# Mutational analysis of a minibinder designed against MntR

Target, the bacterial transcriptional regulator MntR: MEAMSSNLEDYLETIFSLEAQHSEARAKDIADAMGVQRASVTNALQKLSLRGLINYQPYNAVTLTPEGFRTASRIVHRHKVLFDFLHTFLRIRPEIAEDTACKLEHHIDDESLETLTRFARFIMTCPRTGKDWLEAFTRTCNEGDICSDCEGCIRSCLERLDSKCG

Starting minibinder, 67 residues: SKKKRLKRRLRKLLKEAKKKGLEKSGKFRFAERILEIAEDDDDDNEADIFALRFLVDQFEESEEFNQ

Backbone model:
């Protein structure tokens, strides 16, 4: 019971979201949100309850325990950081970024996640790298331009960024 | 500390939300529960800090709160 499956983490994240919206999560709402049958929800709730992550009795609303809140908060945090990185920073379409973030959140470690966050902040806030670097990256990669000398092209971009920050 | 600042800011936001009659909303009740949980100073302060920041952002960005 050290590691929780990605499926159980999805249930816990869904419960977190429902409780934030409605103060409680009901099995019907969980089933609707997950796109699964109620029997599957009941099985997952029993497993989460045995782990001490939810307060669960059959036919009653589900709420998170303190440990459940902390566990769910980590998962939701991973999702938000990954989605912001994919959609806001890398300009990936939101439906694709959402789907990818949902898959990655179960596997990414805290060090990688923190490093991604620092990298994005560095690019967006340093005068050397801010708007000009992101614009150049987007034009070169998304418009389909083929750089005949990729190493030289990258070096030139980095030199311009260094010169701006001094 | 980050946790202490976030708790103070969230409590202020809840007080303002209560004045606007929003104390029955799911977001308000959820924030109250997070503040109760975060007071225990459990092993994982990063999760508490994230939850507090998430709620502060939700209240500061909410049209309900700004009306």
């Amino acid at each position: 019971m050290e590691a929780m499956s990605s499926n159980l983490e999805d249930y816990l994240e869904t419960i977190f979201s429902l409780e934030a919206q409605h103060s409680e999560a009901r099995a019907k709402d969980i089933a609707d949100a997950m796109g699964v049958q109620r029997a599957s929800v009941t099985n997952a709730l029993q497993k989460l309850s045995l782990r001490g992550l939810i307060n669960y009795q059959p036919y009653n609303a589900v709420t998170l325990t303190p440990e459940g809140f902390r566990t769910a908060s980590r998962i939701v945090h991973r999702h938000k950081v990954l989605f912001d990185f994919l959609h806001t920073f890398l300009r990936i379409r939101p439906e694709i970024a959402e789907d990818t973030a949902c898959k990655l959140e179960h596997h990414i470690d805290d060090e990688s996640l923190e490093t991604l966050t620092r990298f994005a902040r560095f690019i967006m806030t340093c005068p050397r790298t801010g708007k000009d670097w992101l614009e150049a990256f987007t034009r070169t990669c998304n418009e389909g331009d083929i750089c005949s000398d990729c190493e030289g092209c990258i070096r030139s971009c980095l030199e311009r960024l260094d010169s701006k920050c001094g | 500390s980050k946790k202490k600042r976030l708790k103070r800011r969230l409590r202020k936001l809840l007080k303002e939300a209560k004045k606007k009659g929003l104390e029955k909303s799911g977001k308000f009740r959820f924030a109250e529960r997070i503040l109760e949980i975060a007071e225990d100073d459990d092993d994982d302060n990063e999760a508490d800090i994230f939850a507090l920041r998430f709620l502060v952002d939700q209240f500061e960005e909410s049209e309900e709160f700004n009306q």

The site on MntR was largely helical, joining the F16–S23 segment to the L64–H77 segment. On binder helix 2, F30 lay against target F16, E19, A20 and F69, while R33 paired with target E19. Helix 3 placed D48 at target R70, F50 near target H77 and F54 on target F16.

All structures were computed, as was every gain or loss of binding; nothing was measured. Each variant was made from the working design, the best one up to that point.

## F54Y

F54Y, in helix 3, was predicted to boost binding and gave the new working design. Tyrosine rested on target F16 just as phenylalanine had, so the contacts did not explain the benefit of the added hydroxyl.

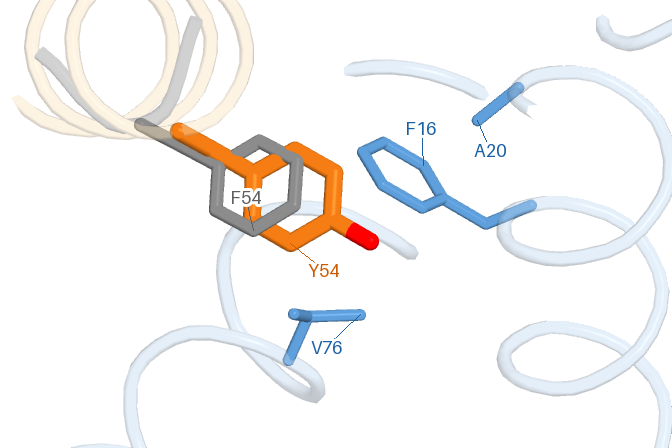
F54Y, with the old side chain in gray, the new one in orange, and target F16, A20 and V76 in blue. Each close-up shows one of several predicted models, with close polar atoms joined by dashes; a bond that most other predictions lack is treated as absent in the text.

## G26Q/K27S/N45D

G26Q/K27S/N45D was predicted to destabilize the complex severely and was discarded. In helix 2, G26 had grazed target E19–S23 and K27 had shared a backbone hydrogen bond with target A20; loop residue N45 had only brushed target R70. The variant could not be placed reliably, and no single mutation could be blamed.

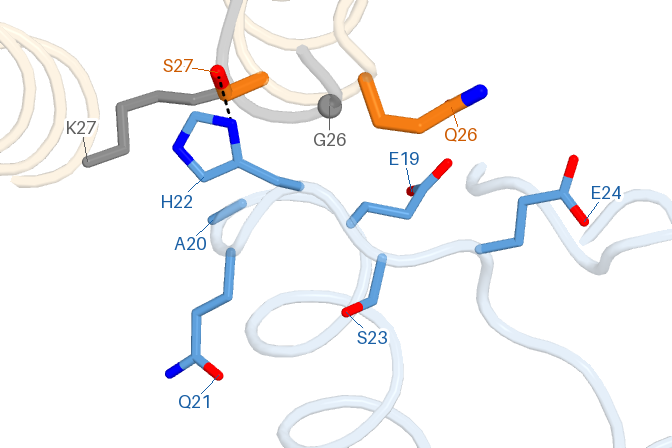
G26Q and K27S beside target residues E19 through E24.

## I34E

Predicted binding was sharply diminished by I34E in helix 2, and isoleucine stayed. I34 had leaned on target F69, whereas the variant had no dependable binding mode. A carboxylate was probably a poor substitute for hydrocarbon beside that aromatic ring.

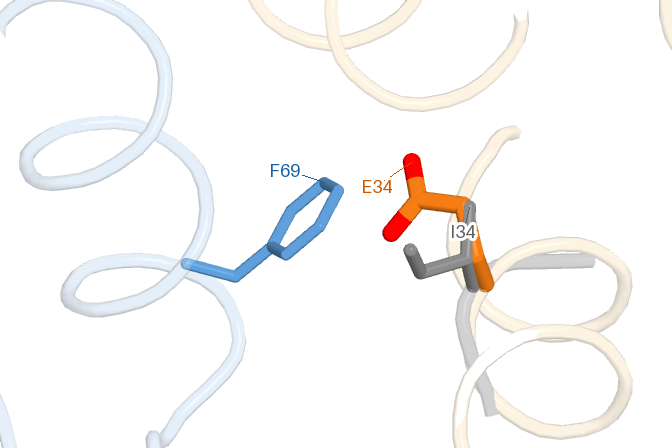
I34E laid onto the earlier pose, next to target F69.

## F30W/I34E/D48Y

F30W/I34E/D48Y was predicted to diminish binding and was not kept. W30 retained the partners of F30, reached target L64 and hydrogen-bonded to target E19. E34 stayed on target F69 and formed a salt bridge with target R70, while Y48 traded its own bridge to R70 for packing. Losses elsewhere, including the salt bridge from R33 to target E19 and the hold of I37 on target F69 and R70, may have outweighed the gains.

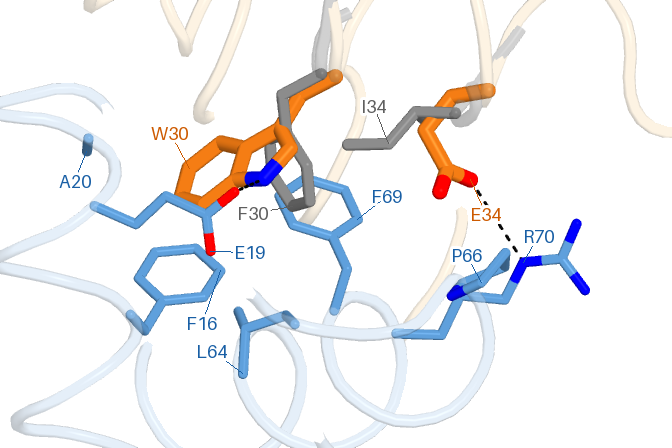
F30W and I34E near target E19, L64, F69 and R70, with the old binder laid onto the new pose.

## A47G

The helix 3 mutation A47G was predicted to destabilize the complex and was set aside. Alanine had packed against target R70, which glycine scarcely reached. Binder N45 gained contact with R70, but I37 lost target F69, so reduced packing was a possible cause in this background.

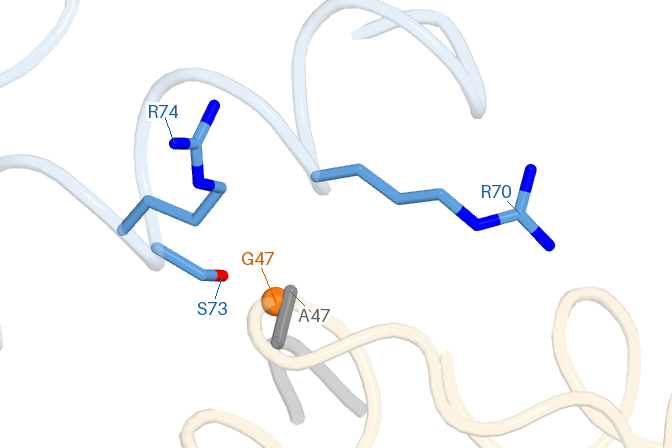
A47G facing target R70, S73 and R74.

## D40E/F50Y

Together, D40E/F50Y were predicted to stabilize the complex, and both joined the working design. In helix 3, Y50 kept target S73 and H77 and exchanged V76 and K80 for R74; tyrosine may suit this fairly polar surface. Loop position 40 made no persistent contact before or after, although its contribution was not tested separately.

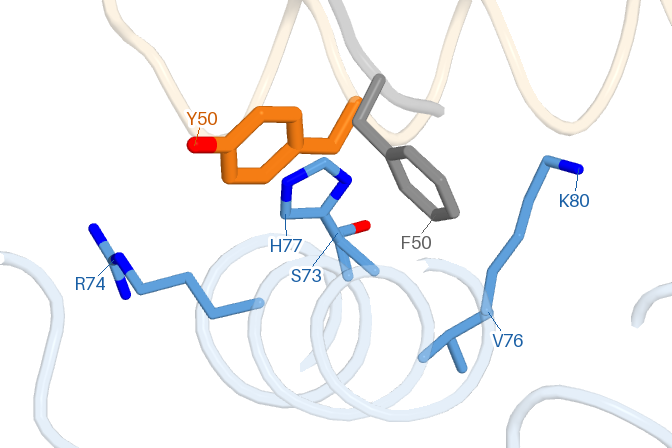
F50Y among target S73, R74, V76, H77 and K80.

## G26P

G26P boosted predicted binding and was carried forward. Where glycine had merely skimmed the target, proline packed against Q21, H22 and S23, although binder R29 lost its hold on S23. The ring plausibly added contact surface while stiffening the early part of helix 2.

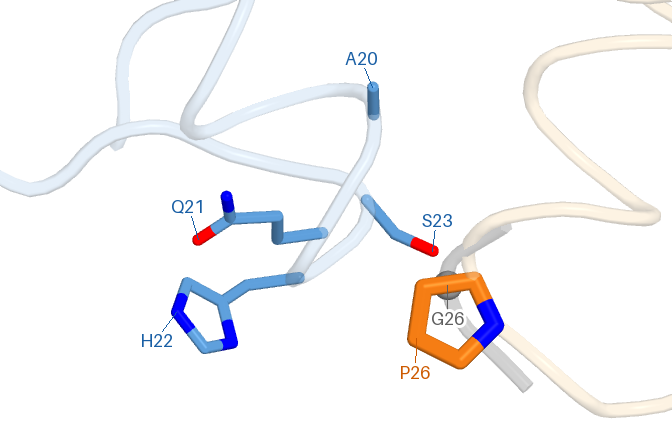
G26P beside target A20, Q21, H22 and S23.

## P26Y/A47W

With P26Y/A47W, the complex was predicted to be greatly destabilized, and neither mutation was retained. P26 had sat against target Q21–S23, and A47 against target R70 and R74. No reliable pose emerged, perhaps because one or both large rings crowded sites that had held compact residues.

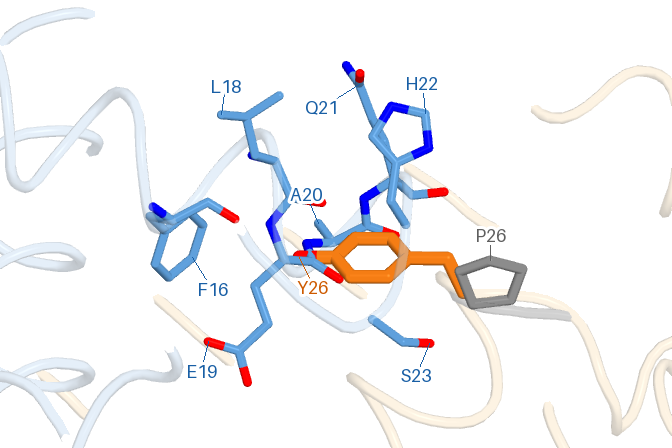
P26Y laid onto the earlier pose, near target E19 through S23.

## F30K

F30K was predicted to diminish binding drastically, leaving the working design unchanged. The phenyl ring had spanned target F16, E19, A20 and F69, and the lysine variant lacked a credible pose. A flexible, charged chain presumably could not fill this largely nonpolar patch.

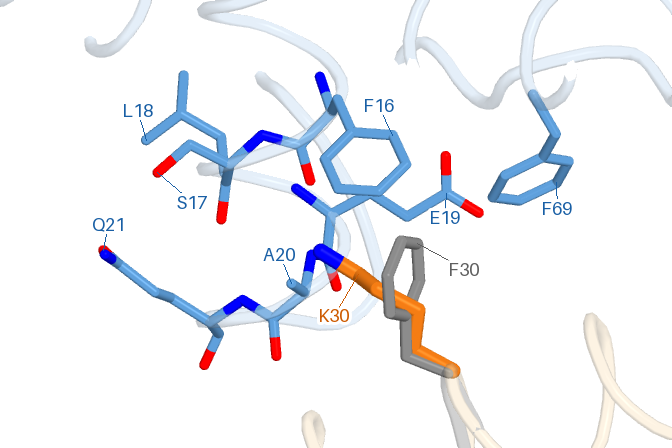
F30K laid onto the earlier pose, among target F16, E19, A20 and F69.

## F30I/I34L

F30I/I34L was rejected because it was predicted to destabilize the complex strongly. Both original residues had touched target F69, and the variant could not be positioned with confidence. Hydrophobicity alone thus seemed insufficient, with shape probably mattering at one or both positions.

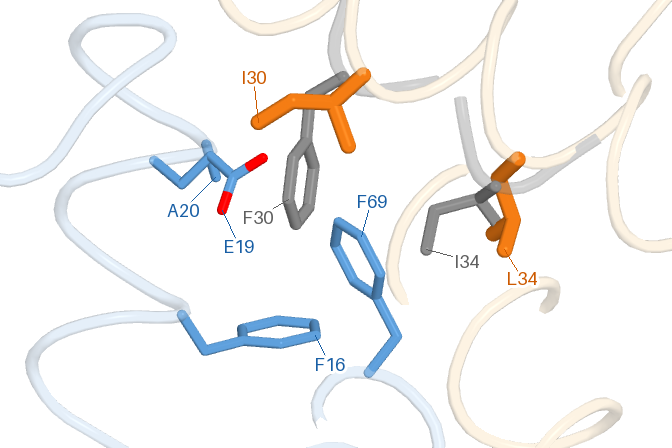
F30I and I34L laid onto the earlier pose, with target F16, E19, A20 and F69.

## K27Y/R29Y/N45Q

K27Y/R29Y/N45Q greatly diminished predicted binding and was dropped. The original residues had made only glancing contacts: K27 with target A20, R29 with target S23, and N45 with target R70 and R74. These did not explain why the variant had no well-defined pose.

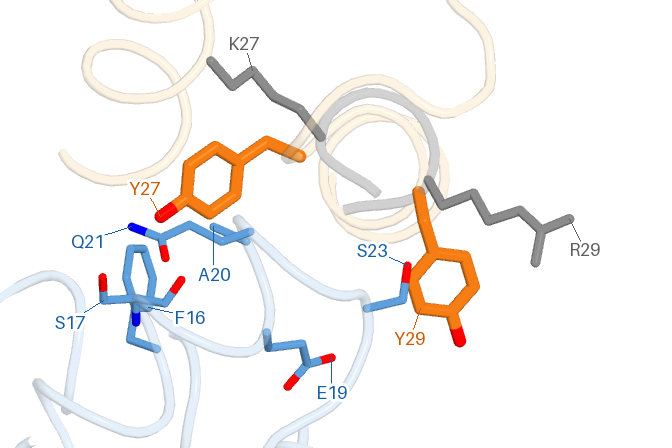
K27Y and R29Y laid onto the earlier pose, near target A20, Q21 and S23.

## A47G/A51G

The helix 3 pair A47G/A51G was predicted to stabilize the complex and was adopted. G47 gave up packing on target R70 and R74, and position 51 remained marginal to target S73. Meanwhile, binder E40 gained a salt bridge to R70, D48 packed against the same arginine, and E46 approached the like-charged target D110.

Removing the methyl groups may have let nearby residues settle around target R70. Because A47G alone had been unfavorable, the difference lay in A51G, the mutations adopted in between, or both.

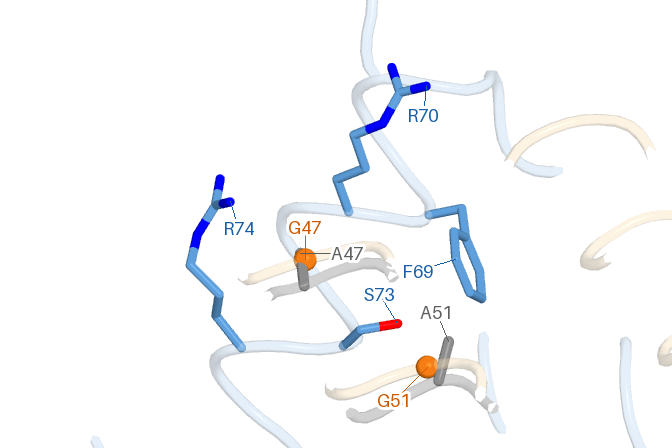
A47G and A51G opposite target F69, R70, S73 and R74.

## I37E/D44E/N45D

I37E/D44E/N45D was predicted to boost binding and became the working design. Loop residue D45 packed against target R70 and formed a salt bridge with target R74, both of which asparagine had hardly touched. In helix 2, E37 gave up the isoleucine's packing on target P66 and F69, while loop position 44 still had no steady partner.

Elsewhere, R33 gained target T63, L55 gained target F69, and E40 lost its bridge to target R70. Charge pairing at D45 was a plausible contributor, but was not isolated.

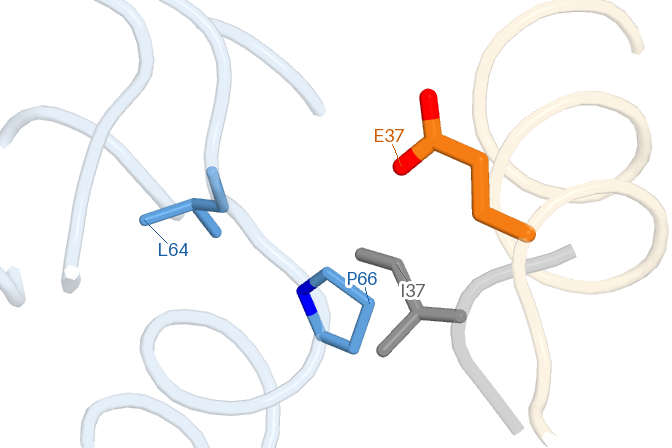
I37E near target L64 and P66, with the old binder laid onto the new pose.

## F30Y/D45P

F30Y/D45P was predicted to destabilize the complex markedly and was not adopted. Y30 kept target E19 and A20 and reached S23, but lost F16 and F69. P45 stayed on target R70 without the bridge to R74, and R33 lost its hydrogen bond to the target L64 backbone. Both aromatic and polar losses probably contributed.

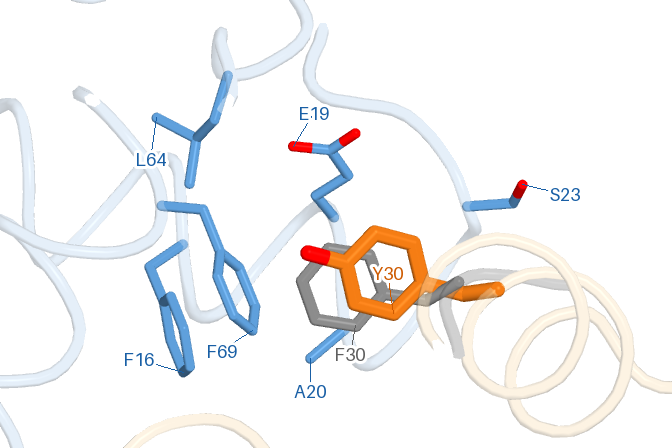
F30Y among target F16, E19, A20, S23 and F69.

## D45W/D48W

Predicted binding was essentially unchanged by D45W/D48W, so the aspartates remained. The salt bridges to target R74 and R70 disappeared, but both tryptophans lay against R70, and W48 also reached target P66 and F69. Broader packing may have offset the lost charge pairs and other lapsed contacts, including that of F30 with target F16.

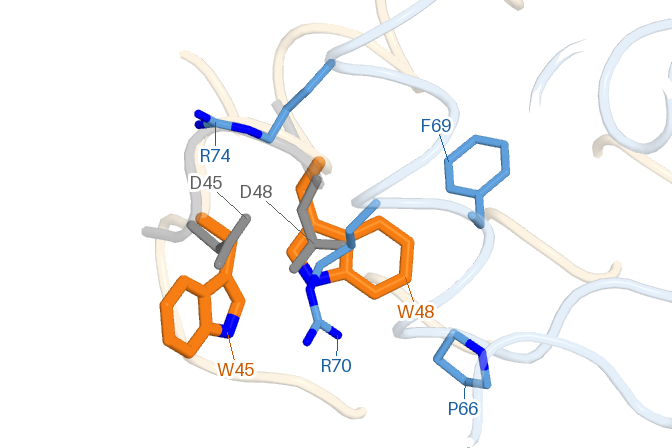
D45W and D48W beside target P66, F69, R70 and R74.

## P26Y/F30N/E46K

P26Y/F30N/E46K was predicted to diminish binding severely and was discarded. The binder shifted, with Y26 leaving target Q21 and H22 to hydrogen-bond with E19, and R33 losing its bridge to that glutamate. N30 only brushed target F69. In helix 3, K46 replaced the like-charge approach to target D110 with a salt bridge to target E114, apparently too little to offset the disruption around position 30.

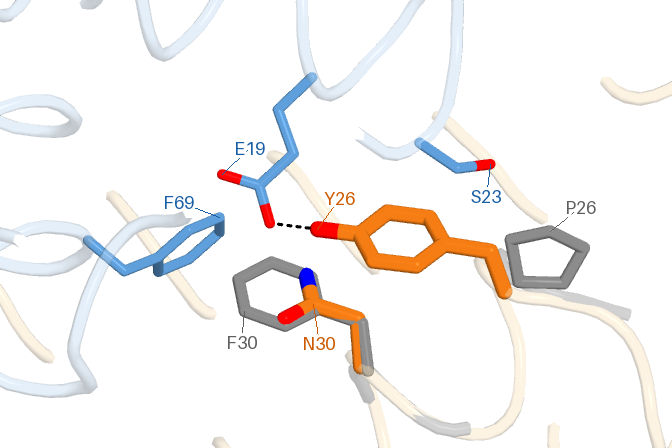
P26Y and F30N near target E19, S23 and F69, with the old binder laid onto the new pose.

## F30R

Strong destabilization was predicted for F30R, and phenylalanine was retained. No trustworthy pose replaced the packing on target F16, E19, A20 and F69. As with lysine, positive charge seemed unsuited to this patch despite the nearby glutamate.

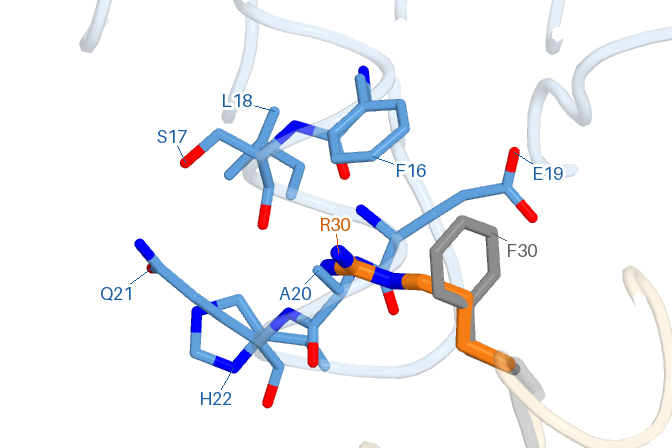
F30R laid onto the earlier pose, beside target F16 through H22.

## R33N/D45N

R33N/D45N was predicted to diminish binding and was not carried forward. R33 had bridged to target E19, packed on T63 and hydrogen-bonded to the L64 backbone, whereas the shorter asparagine made no lasting contact. N45 kept target R70, but the salt bridge with target R74 became a hydrogen bond. Either loss could have contributed.

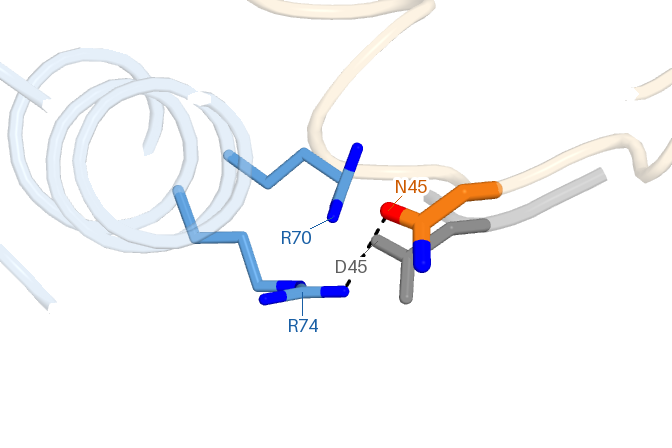
D45N beside target R70 and R74.

## Final design

The best design carried G26P/I37E/D40E/D44E/N45D/A47G/F50Y/A51G/F54Y. Together these mutations were predicted to boost binding greatly over the start, and the interface was modelled with confidence.

Final sequence: SKKKRLKRRLRKLLKEAKKKGLEKSPKFRFAERILEEAEEDDDEDEGDIYGLRYLVDQFEESEEFNQ

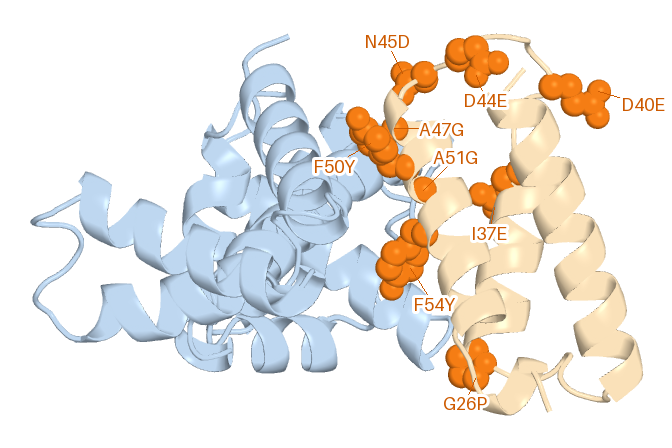
The final complex, with MntR in pale blue, the binder in pale orange and side chains that differ from the start as orange spheres.

## What MntR wants from a binder

On helix 2, the predictions favored phenylalanine at position 30, spanning target F16, E19, A20 and F69, with isoleucine at 34 also on F69. Around that core they favored proline at 26 against target Q21 and H22, and a long, basic arginine at 33 reaching target E19 and the L64 backbone.

In the loop and helix 3, the favored design paired D45 and D48 with target R74 and R70, although tryptophans at both positions did about as well. It placed Y50 on target S73, R74 and H77, Y54 on target F16 and V76, and L55 on target F69, and kept positions 47 and 51 small, as a glycine pair.

The predictions argued most consistently against replacing F30: every variant that did so fared worse, even with another aromatic residue, although only lysine and arginine were tested alone. They also disfavored glutamate at 34 and, within combined mutations, tyrosine at 26, tryptophan at 47 and replacement of K27 or R33.